Q: The target is a globin domain-containing protein from Caenorhabditis: MGIILAYFRRPKLDVERIRGVWMDHINGNDEYFQEVIRRICKRNEGIRTAMLAQNAQHAESEAEEDFVLSNIADRVSAFFHQLVEDDVLRDTMALKRHCYDLGRQHAAYSKKQLKISYWEEFTLTMMDVLEQSYPETSKEEQKAWLHFQRFVNENMLDGYLDALSYNSKHA

The starting design is an 80-residue minibinder: SLFAKASSLAQAFLDSDDGDDENVRFLSLMDIFYSVFGDDDVDVDVDDSLKFQRLVVDGSDNALDYFLSLAEKYDEKREQ

Where do they meet?

A: The binder's second and third helices and the loop between them cover a mostly helical site, where the target's hydrophobic Ile116, Leu124, Met127 and Leu146 lie among charged residues such as Glu120, Lys143 and Arg150. All structures and outcomes here are model predictions, untested by experiment.

Q: Each mutant alters the parent, the best binder so far. What does Asp39 to Leu do, at a loop position with no steady target contact?

A: It scores level with the parent and is dropped. Leucine finds no lasting partner either.

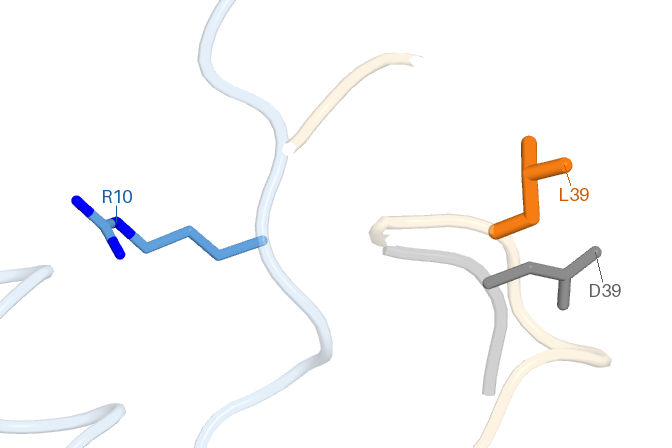
Asp39 to Leu near target Arg10, with the old side chain gray, the new one orange and target residues blue. The close-ups each come from a single predicted structure, whose polar contacts are dashed; the text goes by what most predictions agree on, which may be fewer bonds.

Q: What about Gly19 to Gln, Phe26 to Met and Phe37 to Leu? Only Phe26, in helix 2, has steady contacts, with target Ile116 and Glu120.

A: This mutant is predicted to stabilize the complex and becomes the parent. Met26 lies against target Ile116 and Ser117, while the other two stay out of contact. Flexible methionine may fit better, but this mutant alone cannot assign credit.

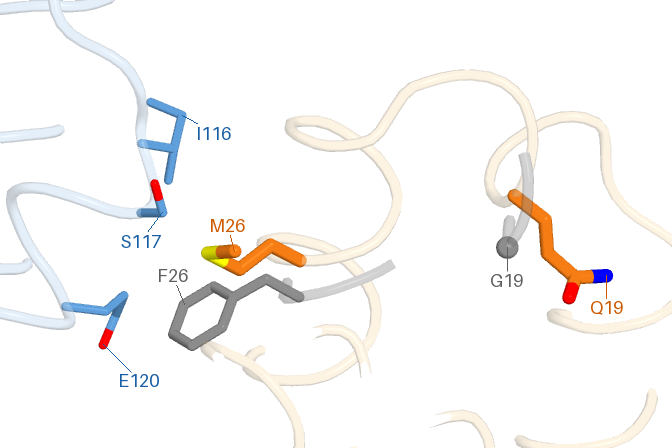
Phe26 to Met and Gly19 to Gln, with target Ile116, Ser117 and Glu120.

Q: Leu27, in helix 2, rests on target Ile4 and Ile116. What if it becomes Val?

A: The calculation sees little difference, so leucine stays. Valine keeps both contacts and adds target Leu5, suggesting that either aliphatic side chain serves.

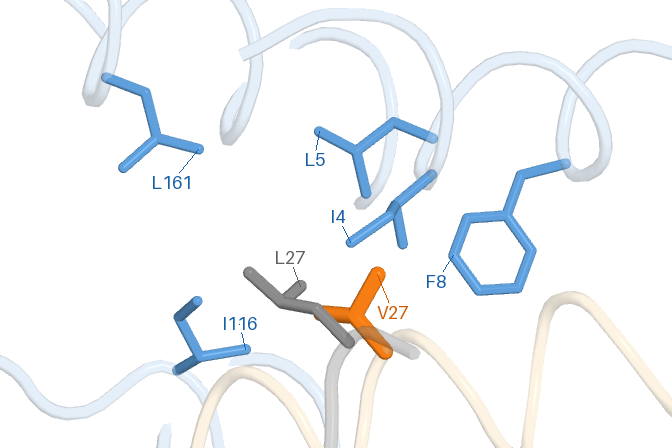
Leu27 to Val, with target Ile4, Leu5 and Ile116.

Q: And Val24 to Ala, a helix 2 position without steady target contact?

A: It scores above the parent and is carried forward. Alanine gains no contact, so the interface offers no explanation; its greater helix propensity might help.

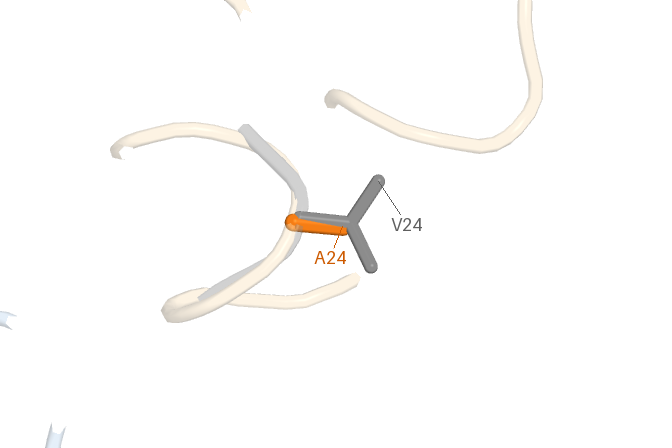
Val24 to Ala, with no target residue close enough to show.

Q: Arg54, in helix 3, forms a salt bridge with target Glu121 and lies on Leu124, near the target's like-charged Arg43. How does Arg54 to Tyr fare?

A: It is predicted to weaken binding greatly. Tyrosine keeps Leu124 and hydrogen-bonds to target Asp128, but the salt bridge goes and the binder shifts, losing contacts with Ile116 and Arg150.

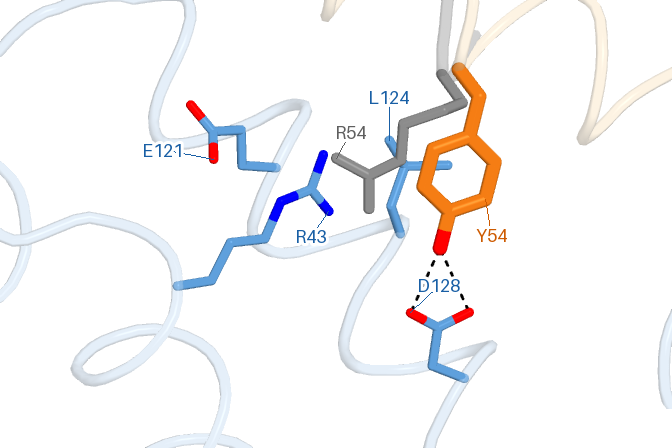
Arg54 to Tyr, with target Arg43, Glu121, Leu124 and Asp128.

Q: And Arg54 to Glu, starting from those same contacts?

A: The calculation strongly disfavors it. Glutamate still touches target Leu124 but sits near the negative Asp128. Both replacements remove a positive charge that this acidic patch probably needs, so arginine stays.

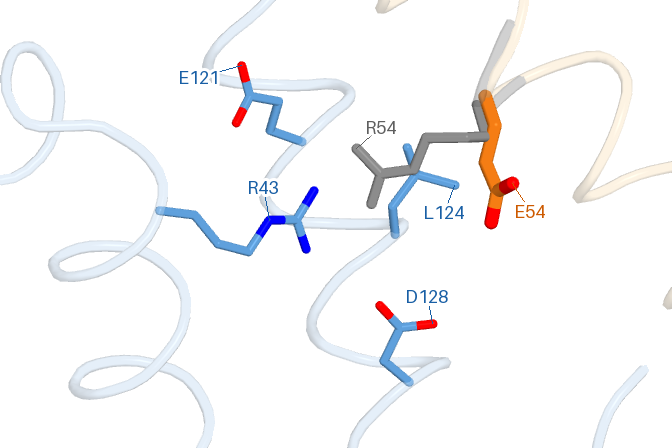
Arg54 to Glu, with target Arg43, Glu121, Leu124 and Asp128.

Q: Take Asn23 to Ser, Phe33 to Leu and Asp45 to Arg. Asn23 lies against target Ile116 and hydrogen-bonds to its backbone; Phe33 grazes target Arg150, and the loop's Asp45 grazes Lys143.

A: The mutant scores far below the parent. Ser23 loses the hydrogen bond, Leu33 still grazes Arg150, and Arg45 approaches the positive target Lys139. The binder shifts and other polar contacts break. Lost anchoring and repulsion could both contribute.

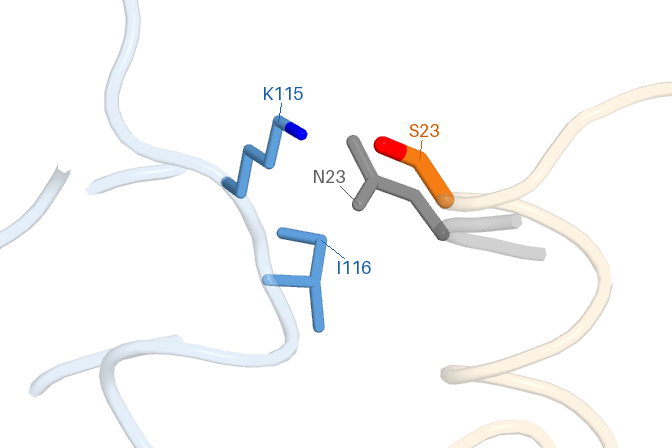
Asn23 to Ser, with target Lys115 and Ile116.

Q: What of Tyr34 to Phe, Asp47 to Tyr and Ser49 to Glu? Tyr34, in helix 2, touches target Arg10, Arg150 and Glu154. In helix 3, Asp47 pairs with target Lys139. Tyr34 and Ser49 both hydrogen-bond to Arg150.

A: Together they are predicted to destabilize the complex and are discarded. Phe34 cannot make the hydrogen bond, and Tyr47 trades the salt bridge for packing and a hydrogen bond to target Gln142. Glu49 reaches target Leu146, His147 and Arg150. The lost polar contacts may outweigh the gains.

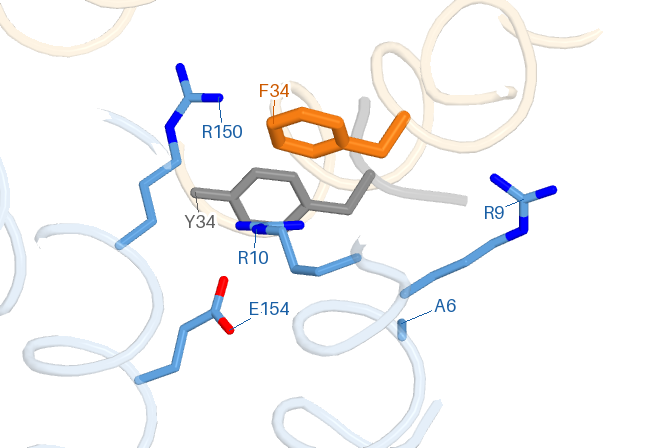
Tyr34 to Phe, with target Arg10, Arg150 and Glu154.

Q: What about Ser49 to Glu alone, replacing the serine bonded to target Arg150?

A: This is favored by the calculation and gives the new parent. Glutamate lies on target Leu146 and hydrogen-bonds to His147, probably helped by its longer reach, although binder Tyr34 loses its bond to Arg150. The preceding loss therefore likely involves Phe34, Tyr47 or both.

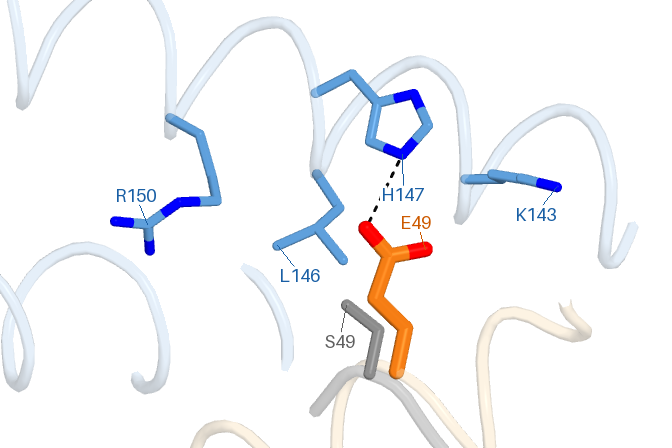
Ser49 to Glu, with target Leu146, His147 and Arg150.

Q: Consider Leu27 to Phe, Ser35 to Met and Asp43 to Asn. Leu27 touches target Ile116, Ser35 has no steady partner, and the loop's Asp43 pairs with target Lys143.

A: The mutant scores about the same and is not kept. Phe27 adds target Leu157, Met35 meets Arg9, and Asn43 hydrogen-bonds to Lys143. Extra packing may offset the lost salt bridge.

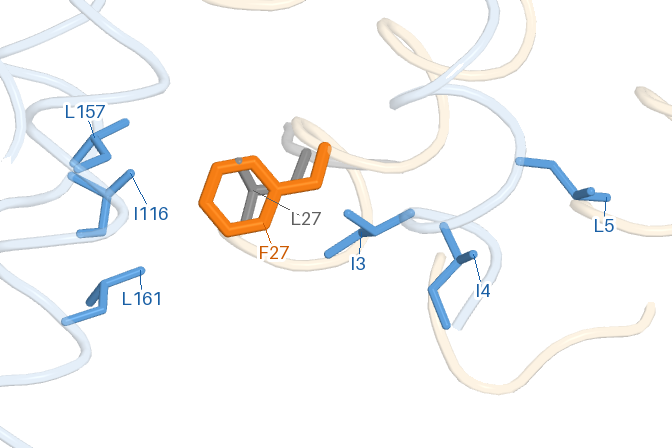
Leu27 to Phe, with target Ile116 and Leu157.

Q: Met26 lies against target Ile116 and Ser117. What does Met26 to Phe do?

A: It is predicted to weaken binding, so methionine stays. The ring keeps Ile116 but touches Glu120 instead of Ser117. This isolates position 26 and suggests that a flexible chain fits here better than a rigid ring.

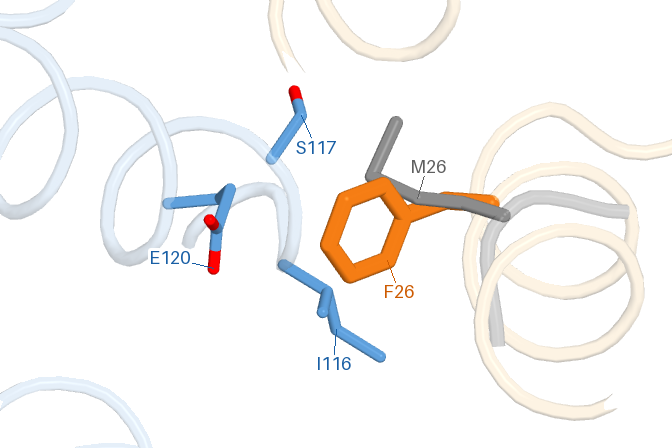
Met26 to Phe, with target Ile116, Ser117 and Glu120.

Q: And Tyr34 to His, Gly38 to Asp and Val44 to Asp? Tyr34 now rests on target Arg10 and Pro11, Gly38 brushes Pro11, and Val44's backbone hydrogen-bonds to target Lys143.

A: The calculation heavily disfavors them. His34 turns to target Arg150, while Asp38 and Asp44 form salt bridges with Arg150 and Lys143. Those gains may not replace the hold on Arg10, which both position 34 and binder Asp31 lose.

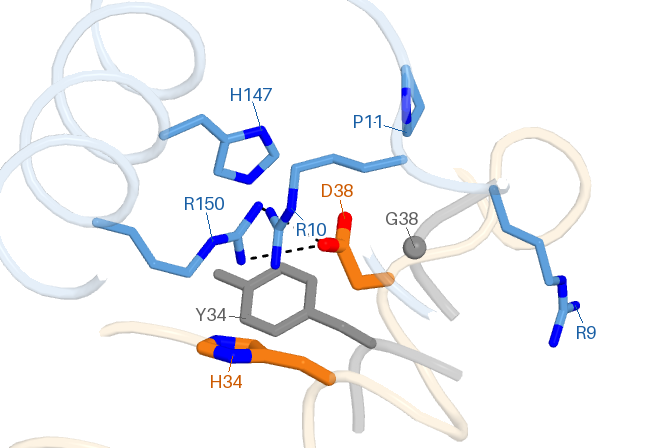
Tyr34 to His and Gly38 to Asp, with target Arg10, Pro11 and Arg150.

Q: Suppose Tyr34 to His comes with Met30 to Phe and Val46 to Asn. Besides Tyr34's contacts, Met30 skims target Arg10, Glu120 and Arg150, and Val46, in helix 3, sits against Lys139, Gln142 and Lys143.

A: This scores far below the parent. No reliable binding arrangement emerges, so contacts cannot explain the loss. His34 appears in both of these mutants but never alone.

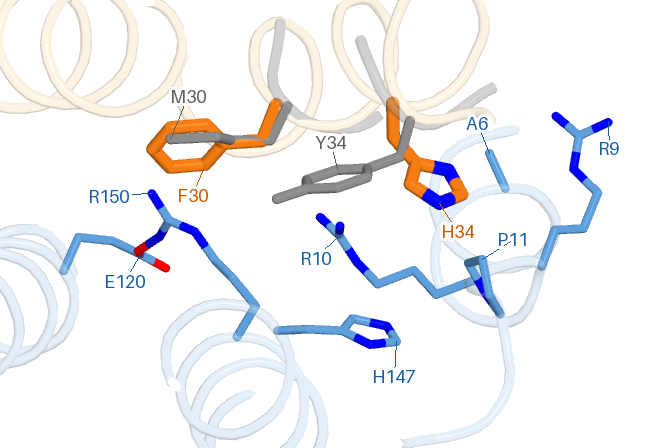
Tyr34 to His and Met30 to Phe, with target Arg10, Pro11, Glu120 and Arg150.

Q: How about Ser35 to Asp, Asp40 to Leu and Glu49 to Gln? Ser35 is free, the loop's Asp40 brushes target Pro11, and Glu49 holds Leu146 and His147.

A: They are predicted to destabilize the complex severely. Asp35 pairs with target Arg9, Leu40 rests on Pro11, and Gln49 keeps its partners and adds Arg150. Losing a negative charge at 49 may matter, as may the broken bridge from binder Asp31 to target Arg10.

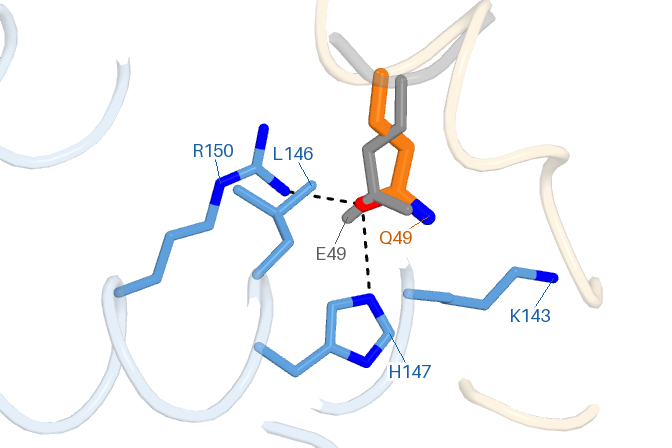
Glu49 to Gln, with target Leu146, His147 and Arg150.

Q: Gln53, in helix 3, only skims target Leu124, Leu146 and Arg150. What does Gln53 to Lys do?

A: Predicted binding is essentially unchanged, and glutamine stays. Lysine pairs with target Glu120 and lies on Leu124, but contacts with Arg10 and Pro11 disappear elsewhere, perhaps cancelling the gain.

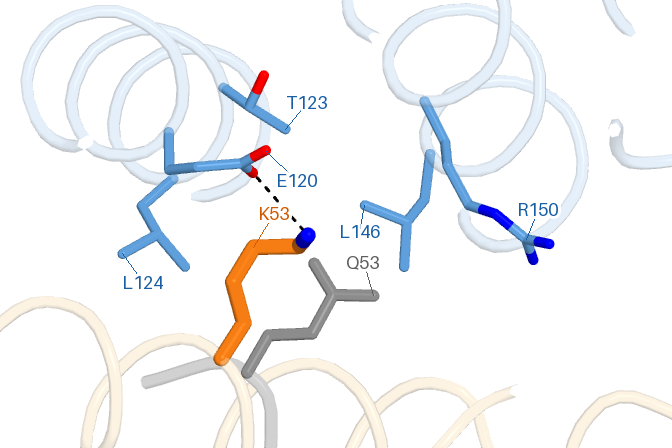
Gln53 to Lys, with target Glu120, Leu124, Leu146 and Arg150.

Q: What of Leu27 to Val, Asp40 to Asn and Glu49 to Asp? These touch target Ile116, Pro11 lightly, and Leu146 and His147, respectively.

A: The mutant scores far below the parent. Val27 hardly reaches Ile116, Asn40 meets Pro11, and the shorter Asp49 exchanges His147 for a salt bridge with target Arg150. Val27 alone was neutral earlier, casting suspicion on the other two without separating them.

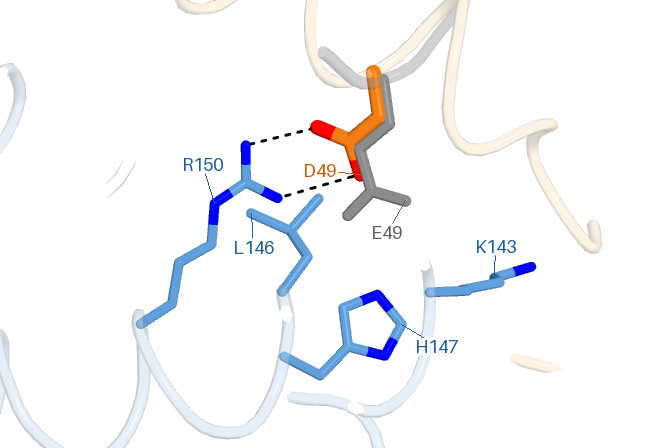
Glu49 to Asp, with target Leu146, His147 and Arg150.

Q: Asp31, in helix 2, touches target Leu5 and pairs with Arg10. What about Asp31 to Ser?

A: It scores level with the parent and is not adopted. Serine touches target Phe8 instead, and binder Tyr34 leaves Arg10. Losing the hold on Arg10 thus seems insufficient to explain the earlier large drops.

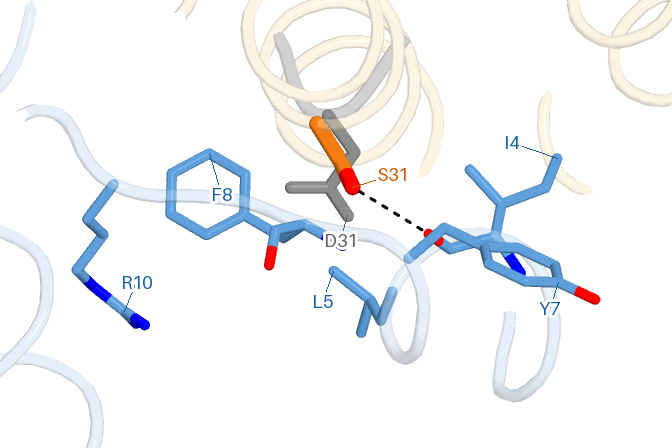
Asp31 to Ser, with target Leu5, Phe8 and Arg10.

Q: Which design is best overall?

A: The one carrying Gly19 to Gln, Val24 to Ala, Phe26 to Met, Phe37 to Leu and Ser49 to Glu. It scores far above the start, with a confidently predicted interface: SLFAKASSLAQAFLDSDDQDDENARMLSLMDIFYSVLGDDDVDVDVDDELKFQRLVVDGSDNALDYFLSLAEKYDEKREQ

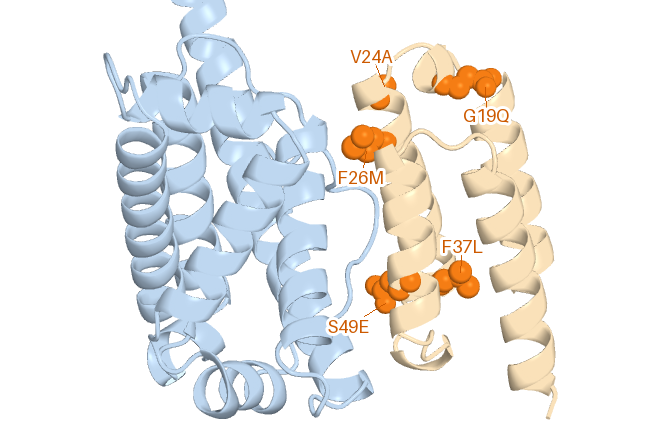
The final complex, with the target pale blue, the binder pale orange and side chains that differ from the start as orange spheres.

Q: What does this target want from a binder?

A: The predictions favor arginine at binder position 54 beside target Glu121, flexible methionine at 26 against Ile116, and glutamate at 49 reaching Leu146 and His147. Alanine is preferred to valine at 24, away from the interface. Binder Leu50 and Val57 supply hydrophobic packing around target Met127 and Leu124, while Asp43 and Asp47 pair with Lys143 and Lys139, though none is varied alone. Positions 27, 31, 39 and 53 tolerate the single substitutions tried.

The calculations argue against tyrosine or glutamate at 54 and phenylalanine at 26. Less certainly, since these changes come in groups, they favor keeping Asn23, Tyr34 and Val46, avoiding a positive charge at 45, and neither shortening nor neutralizing Glu49.